The site on this cupin type-2 domain-containing protein from Pseudomonadota poses a mixed chemical problem. Aromatic rings and prolines lie among charged side chains and exposed backbone, so a binder must cover nonpolar surface without stranding polar groups.

Target sequence: MKLAAGGKIPPHTHPDERVTTVLSGTLFVGFGATFDETGMVSIPTGAVYVAPAQTPHYVWAKDGAVSYQEMGIGPTGTSFIPAKSPP

Starting antibody Fv: VH: EVQLVESGGGLVKPGGSLKLSCAASGFTITDHDMSWVRQTPEKRLEWVAMIIRKTGKKYYPDSVKGRFTISRDNAKNTLYLQMSSLRSEDTAMYYCARTTDFGTFDYWGQGTLVTVSA VL: DIQMTQSPASQSASLGESVTITCLASQTIIKLVAWYQQKPGKSPQLLIYAANFLADGVPSRFSGSGSGTKFSFKISSLQAEDFVSYYCQQTLNIPLTFGGGTKLEIK

Predicted structure:
């Protein structure tokens, strides 16, 4: 998977646990159903993070392009969480 | 109600500069990502700048990088686009747009026309 | 950059018919596509995001589907106000990019 600088994947879940290894760049990861840029954790090249099954999370290529590999046992899929109505 | 009102468009010569404004009301500009999107005379839509709500991180396509600067004045609840080294291909209607976490544009202003002509 | 190839560029149809517009992404965008309506002289209006979620207030005759690289946008039971222009947009990567548009014309 490759994200260009500024690329985002908004809040979503997988049916299976996903283990993600960052191959190049730095991936920013947050957990929750609402995108919160201020609480995200940086995952540098060579590091790994885990998204447990059915756990809402989101990612961002904040500082530059990122490539990463996702691994899971399956069944796999991606379910996006609809945006809340703005105030 | 959410409203976005652009201003500052006009006729400029190639190589010239122009600063666009977008007055926002009905929401606080630092609570949402904000973008400028332009529509060419051929009706093509092109995203040209984005500023991220809390960090203020800015993004541009290569076509305008180094020539356009997005900024905001939070006290005035106003978004700006400083354009320089303008070219004929920059001729377009420029829209201010509120940007969602899905990268979509849920509210747009009416637009302000920029014409770059010798 | 992700290119969005939208087809057709124009389409004729009659009131009450259904039409489908297609966008092809040059690489996978998962389901991160949006669809916009633009009436003459007006700014675009968001209809659909994440391939199949309707934006607030959008009539249910509008729908979207697809994943990966191929996406469809459908209008069922065409109303007079629907004969305007439509655009797709990929929302995965910077630069955010749009399809070339489809003008829907009444027969």
């Amino acid at each position: 998977m490759k994200l260009a600088a500024g690329g985002k994947i908004p809040p979503h879940t997988h049916p299976d646990e996903r283990v993600t290894t960052v191959l190049s760049g730095t991936l920013f990861v947050g957990f929750g159903a609402t995108f919160d840029e201020t609480g995200m954790v940086s995952i540098p090249t060579g590091a790994v993070y885990v998204a447990p099954a059915q756990t809402p999370h989101y990612v961002w290529a904040k500082d530059g392009a990122v490539s990463y590999q996702e691994m899971g046992i399956g069944p796999t899929g991606t379910s996006f969480i609809p945006a809340k109505s703005p105030p | 109600e959410v409203q976005l009102v652009e201003s500052g468009g006009g006729l400029v010569k190639p190589g010239g500069s122009l600063k666009l404004s977008c007055a926002a009301s009905g929401f606080t500009i630092t609570d949402h990502d904000m973008s400028w999107v332009r529509q060419t005379p051929e009706k093509r839509l092109e995203w040209v700048a984005m500023i991220i709500r809390k960090t203020g991180k800015k993004y541009y396509p290569d076509s305008v990088k180094g020539r356009f600067t997005i900024s905001r004045d939070n006290a005035k609840n106003t978004l700006y686009l400083q354009m320089s080294s303008l070219r004929s291909e920059d001729t377009a209607m420029y829209y201010c747009a509120r940007t969602t976490d899905f990268g979509t544009f849920d509210y747009w202003g009416q637009g302000t026309l920029v014409t770059v002509s010798a | 950059d992700i290119q969005m190839t939208q087809s057709p560029a124009s389409q004729s149809a009659s009131l009450g018919e259904s039409v489908t517009i297609t966008c092809l992404a040059s690489q996978t965008i998962i389901k991160l596509v949006a669809w916009y309506q633009q009436k003459p002289g007006k700014s675009p209006q968001l209809l659909i995001y994440a391939a199949n979620f309707l934006a607030d207030g959008v009539p249910s005759r509008f729908s979207g589907s697809g994943s990966g690289t191929k996406f469809s946008f459908k209008i069922s039971s065409l109303q007079a106000e629907d004969f305007v222009s439509y655009y797709c947009q990929q929302t995965l990567n910077i630069p955010l990019t749009f399809g070339g548009g489809t003008k829907l014309e009444i027969k």

All structures and binding outcomes here come from computed models of the complex, not from measurement. Binder residues carry H: for the heavy chain or L: for the light chain, and target residues have no prefix. Numbering is sequential along each chain.

The first mutant, H:p.Phe102Tyr + L:p.Leu32Tyr, is far less likely to bind than the starting design, by the model. Both original side chains rest against Pro10 and Phe80, and H:Phe102, in CDR-H3, also reaches Ala83. The mutant cannot be placed reliably. Added hydroxyls and bulk may suit this nonpolar patch badly, but neither swap is isolated.

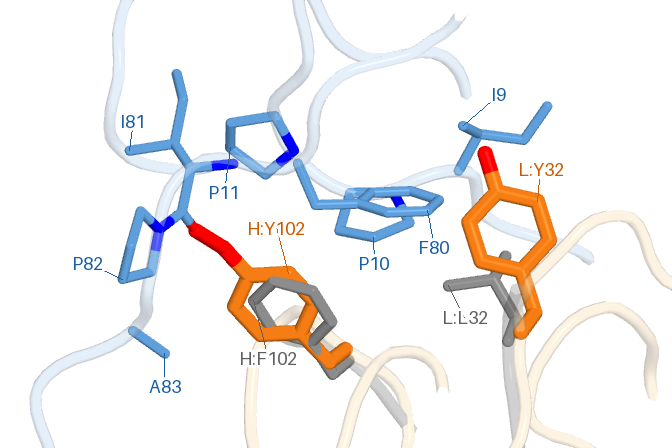
H:p.Phe102Tyr + L:p.Leu32Tyr near Pro10, Phe80 and Ala83, with old side chains gray, new ones orange and target residues blue. These views use one predicted model apiece and draw its polar contacts as dashes; the text goes by what most predictions agree on, which may be fewer bonds.

H:p.Thr55Ser + H:p.Thr104Tyr is predicted to bind more weakly. In CDR-H2, H:Ser55 keeps one hydrogen bond to Glu37 but loses threonine's packing and backbone hydrogen bond there. Neither residue at H:104 touches the target consistently. Elsewhere, the bond from H:Tyr59 to Trp60 disappears.

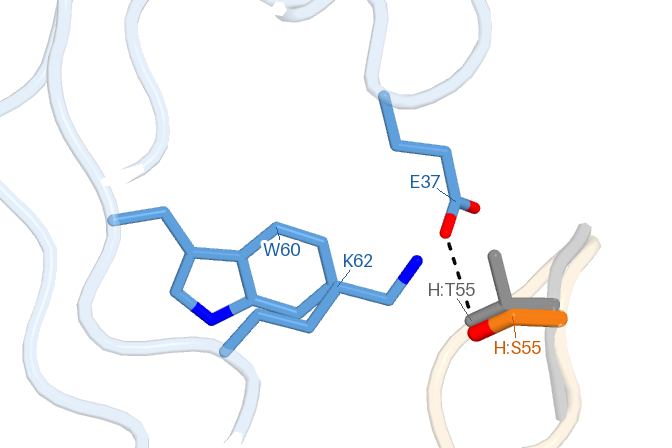
H:p.Thr55Ser beside Glu37, Trp60 and Lys62.

H:p.Phe102Leu + L:p.Lys31Pro gives a much poorer predicted binder. The swaps remove the ring lying on Pro10 and Phe80 and a CDR-L1 lysine that also meets Phe80. Leucine offers less surface and proline may distort the loop, although no dependable structure supports either explanation.

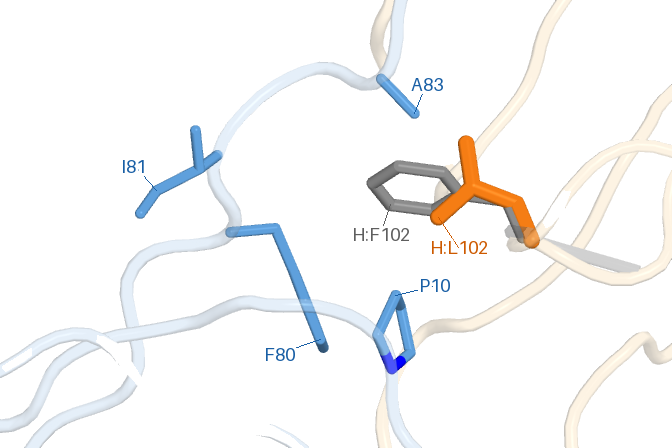
H:p.Phe102Leu with Pro10, Phe80 and Ala83.

With H:p.Lys54Trp + L:p.Tyr49Phe, predicted binding weakens. The tryptophan lies along Phe35, Asp36 and Glu37, but CDR-H2 loses hydrogen bonds from H:53, H:54 and H:55. Removing the hydroxyl of framework residue L:Tyr49 also costs a bond to the Ala83 backbone. The new packing apparently fails to repay these polar losses.

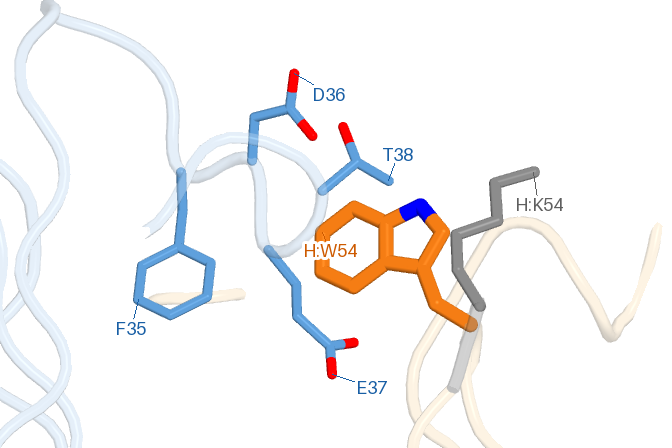
H:p.Lys54Trp along the target loop from Phe35 to Thr38.

H:p.Thr55Ser + H:p.Lys57Ile is predicted to bind more tightly and becomes the best design so far. H:57 trades a salt bridge with Asp63 for packing against Trp60 and Lys62, while H:Ser55 retains one bond to Glu37. Because the serine also appears in a poorer mutant, isoleucine is the likelier contributor. Nonpolar burial may be worth more here than an ion pair competing with water.

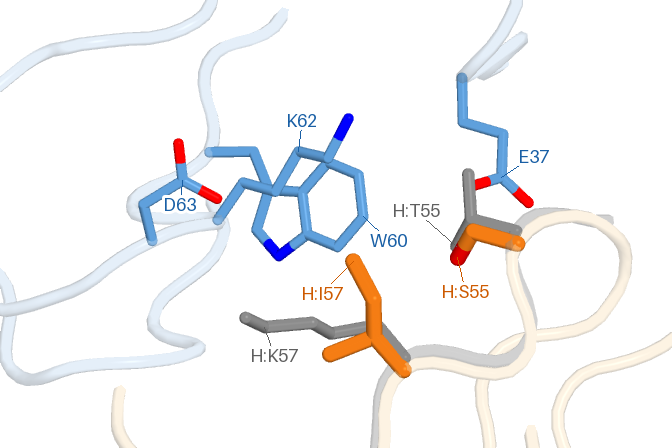
H:p.Thr55Ser + H:p.Lys57Ile among Glu37, Trp60, Lys62 and Asp63.

On that background, H:p.His32Tyr + L:p.Phe53Lys is a poorer predicted binder. H:Tyr32 reaches Pro87, where histidine has no stable contact. In CDR-L2, L:Lys53 still meets Phe80 and Pro82, but a flexible, charged chain is probably an inferior partner for these rings.

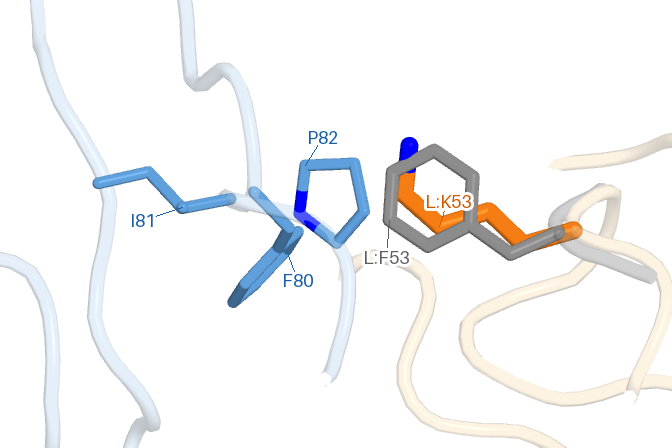
L:p.Phe53Lys next to Phe80, Ile81 and Pro82.

H:p.Asp33Asn + H:p.Arg98Ser is much less likely to bind, by the model. It removes the aspartate that pairs with Lys8 and the arginine that hydrogen-bonds to the Pro87 backbone. Either loss could matter, and the modelled complex is too uncertain to separate them.

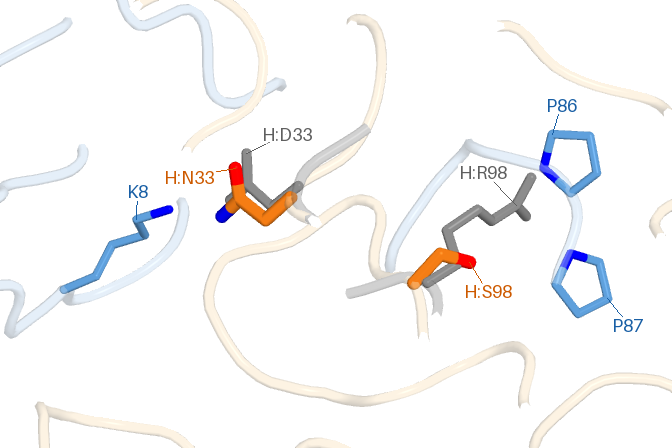
H:p.Asp33Asn + H:p.Arg98Ser overlaid on the earlier design's pose, with Lys8, Pro86 and Pro87.

H:p.Ser55Asp + L:p.Lys31Tyr is predicted to bind far more weakly. H:Asp55 exchanges the hydrogen bond to Glu37 for a salt bridge with Lys62, and L:Tyr31 stays against Phe80. A carboxylate near Glu37 may be unfavorable despite its new partner, though the bulkier tyrosine could share responsibility.

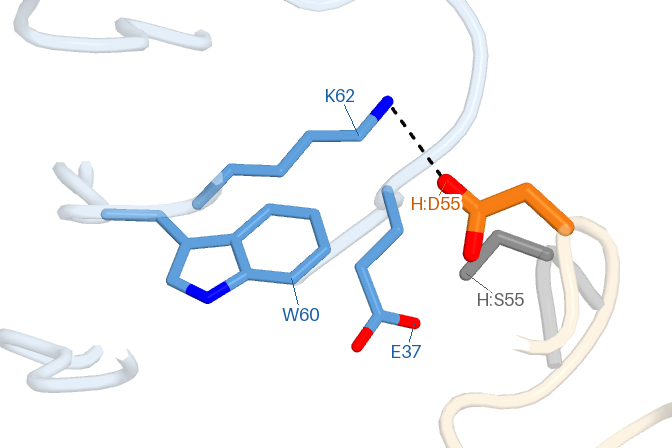
H:p.Ser55Asp with Glu37, Trp60 and Lys62.

H:p.Asp31Asn + L:p.Ile94Leu is a better predicted binder, and both swaps are carried forward. H:31 has no persistent contact before or after, while L:Leu94 in CDR-L3 keeps Gly6 and gives up Ala5. These contacts do not explain the gain.

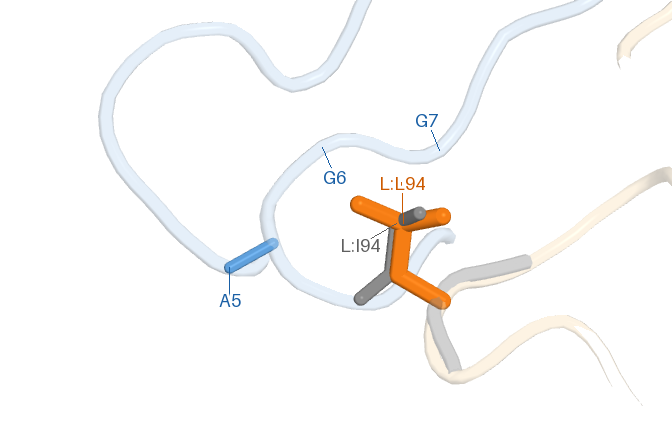
L:p.Ile94Leu beside Ala5, Gly6 and Gly7.

With H:p.Ile52Met + H:p.Gly103Tyr, predicted binding tightens, making this the best design so far. H:Met52 adds Glu37 to its Trp60 contact. Where glycine has no steady partner, H:Tyr103 lies against Lys8 and hydrogen-bonds to the Gly6 backbone. The backbones of H:Arg53 and H:Asp101 gain bonds to Glu37 and Lys8, respectively. Together these additions seem to outweigh a cost at H:Asp33, which loses its Lys8 salt bridge and sits near the like-charged Glu37.

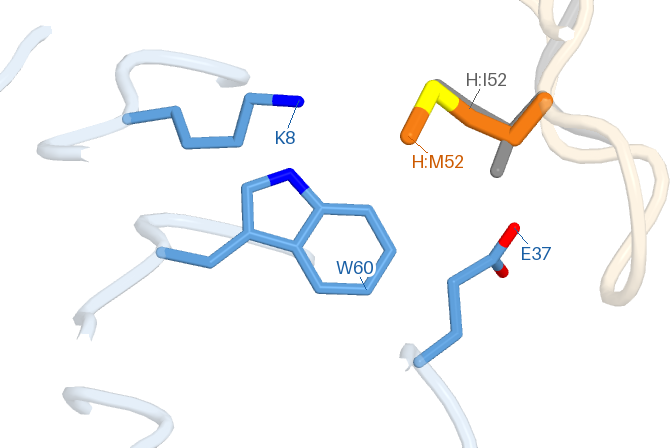
H:p.Ile52Met among Lys8, Glu37 and Trp60.

H:p.His32Tyr + L:p.Phe53Tyr leaves predicted binding about the same and is not retained. H:Tyr32 preserves the Pro86 contacts that histidine now makes and adds Ser85. L:Tyr53 keeps its ring on Phe80 and Pro82 and bonds to the Phe80 backbone. This tolerance suggests that lysine at L:53 accounts for the earlier decline, although the backgrounds differ.

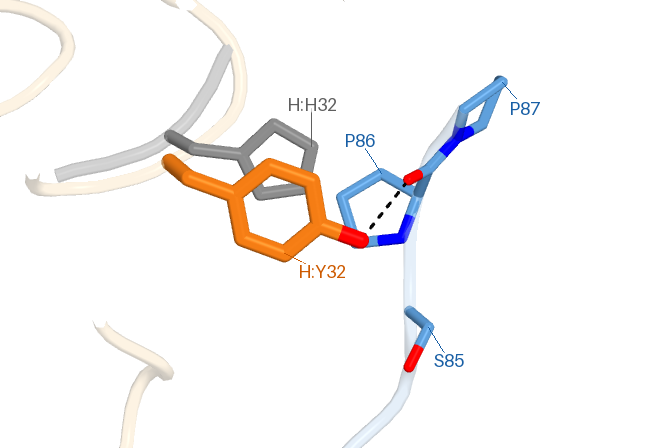
H:p.His32Tyr alongside Ser85, Pro86 and Pro87.

H:p.Met52Tyr + L:p.Leu32Phe is a far poorer predicted binder. Both positions keep their partners, with H:Tyr52 adding a hydrogen bond to Trp60 and L:Phe32 reaching Ile9. However, nearby L:Ile30 loses Ile9 and Thr78, suggesting that the larger ring crowds out its neighbor.

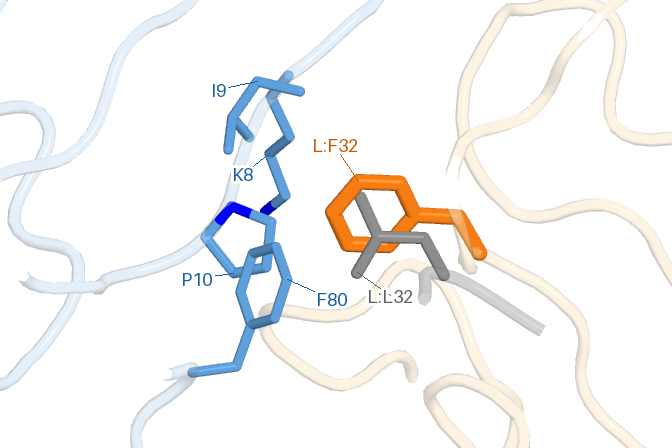
L:p.Leu32Phe with Ile9, Pro10 and Phe80.

H:p.Asn31Phe + L:p.Leu32Phe is also predicted to bind much more weakly. H:Asn31 by now touches Pro86 and bonds to the Pro87 backbone, and phenylalanine does neither. L:Phe32 again reaches Ile9, while L:Ile30 loses Ile9, Thr78 and Phe80. The repeated pattern implicates crowding at L:32, though that swap is never tested alone.

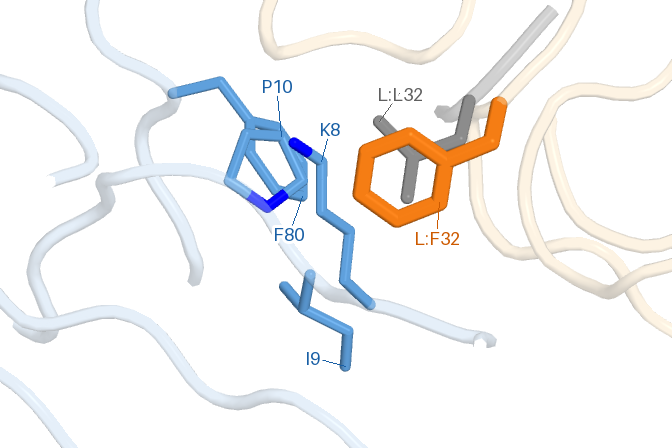
L:p.Leu32Phe near Lys8, Ile9, Pro10 and Phe80.

For H:p.Asp33Asn + H:p.Ser55Thr, predicted binding is essentially unchanged, and neither swap is kept. H:Asn33 removes the like-charge pairing and only grazes Glu37, while H:Thr55 adds packing on Glu37 to the two bonds serine now makes. The charge at H:33 thus appears dispensable in a design that already lacks the Lys8 salt bridge.

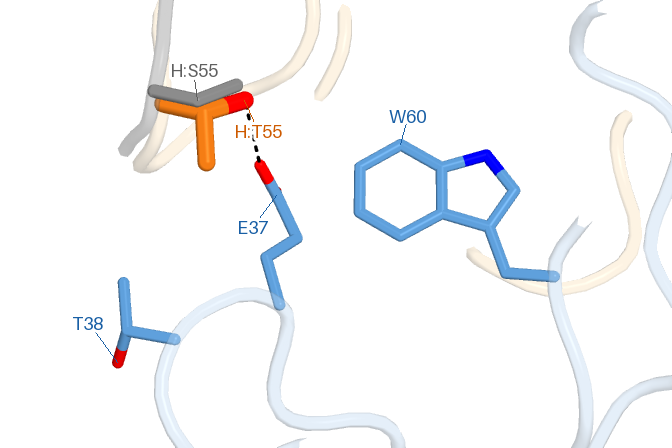
H:p.Ser55Thr beside Glu37, Thr38 and Trp60.

H:p.Ile57Pro + L:p.Leu94Phe is less likely to bind, by the model. H:Pro57 touches Trp60 as well as Lys62, and L:Phe94 remains on Gly6. Yet H:Met52 and H:Arg53 both lose contacts with Glu37, so proline may be reshaping CDR-H2. An effect of the phenylalanine cannot be excluded.

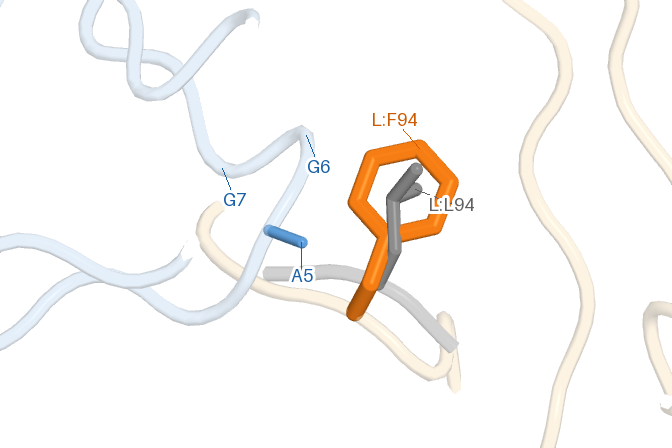
L:p.Leu94Phe next to Ala5, Gly6 and Gly7.

H:p.Tyr103Gln + L:p.Leu94Ile yields a poorer predicted binder. Glutamine still lies against Lys8 but lacks the bond to the Gly6 backbone, a plausible source of the decline. L:Ile94 regains Ala5 and the H:Asp33 salt bridge returns, apparently without compensating.

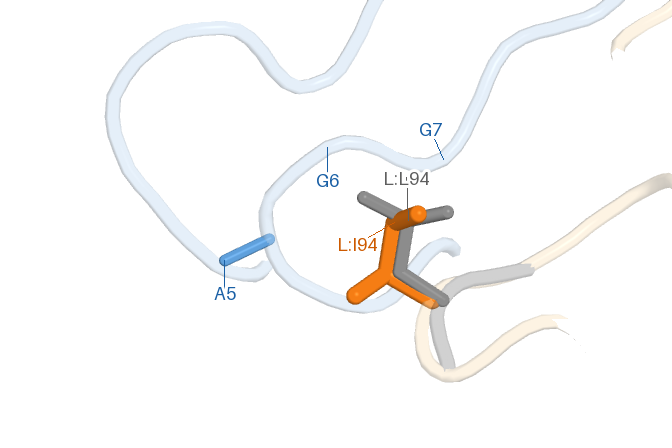
L:p.Leu94Ile with Ala5, Gly6 and Gly7.

H:p.Phe27Tyr + H:p.Tyr103Ala is predicted to bind more weakly. Either ring at H:27 only brushes Pro87, whereas H:Ala103 gives up both Gly6 and Lys8, and H:Tyr59 leaves Trp60. The salt bridge again returns, but this second replacement supports the inference that H:Tyr103 is worth more.

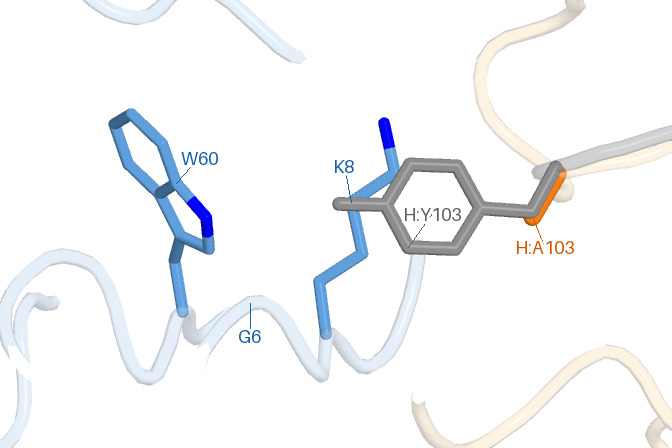
H:p.Tyr103Ala among Gly6, Lys8 and Trp60.

H:p.Ser55Thr + L:p.Leu94Arg lowers the modelled likelihood of binding. Threonine again adds packing on Glu37, and L:Arg94 shifts from Gly6 to Ala5, bonding to its backbone. Since threonine is tolerated in an earlier mutant of this design, the long, charged arginine is the likelier cause.

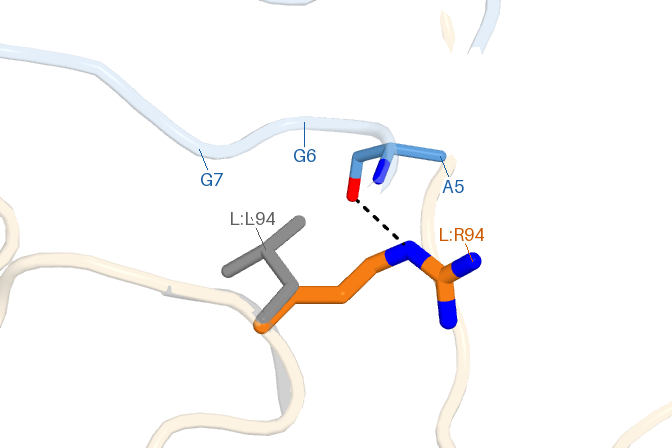
L:p.Leu94Arg alongside Ala5, Gly6 and Gly7.

The best design overall is H:p.Asp31Asn + H:p.Ile52Met + H:p.Thr55Ser + H:p.Lys57Ile + H:p.Gly103Tyr + L:p.Ile94Leu. It is a far better predicted binder than the start, and its interface is modelled with confidence.

Final sequence: VH: EVQLVESGGGLVKPGGSLKLSCAASGFTITNHDMSWVRQTPEKRLEWVAMIMRKSGIKYYPDSVKGRFTISRDNAKNTLYLQMSSLRSEDTAMYYCARTTDFYTFDYWGQGTLVTVSA VL: DIQMTQSPASQSASLGESVTITCLASQTIIKLVAWYQQKPGKSPQLLIYAANFLADGVPSRFSGSGSGTKFSFKISSLQAEDFVSYYCQQTLNLPLTFGGGTKLEIK

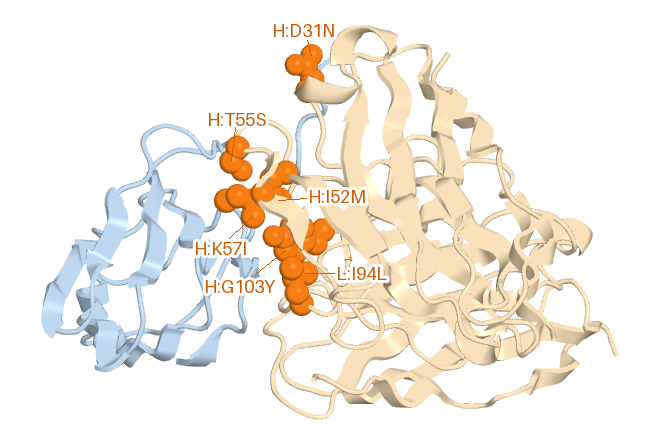
The whole final complex, with the target pale blue, the binder pale orange and side chains that differ from the start as orange spheres.

Against this target, the predictions favor a closely fitted nonpolar cover for Ile9, Pro10 and Phe80: phenylalanine at H:102, leucine at L:32 with room left for L:Ile30, and an aromatic ring at L:53. Along Gly6 and Lys8, they favor tyrosine at H:103, which combines packing with a bond to the target backbone, and leucine at L:94. Around Glu37, Trp60 and Lys62, the preferred set is methionine at H:52, serine or threonine at H:55 and isoleucine at H:57. H:Tyr59, L:Leu92 and L:Asn93 also carry the modelled interface but remain untested.

Because the swaps come in pairs, single-position preferences are inferences. The predictions argue against aromatic bulk at L:32, positive charge at L:53 or L:94, aspartate at H:55, tryptophan at H:54, proline at H:57 or L:31, and replacing H:Phe102, H:Tyr103 or probably H:Arg98. A new contact appears to be of little use when it displaces those of its neighbors.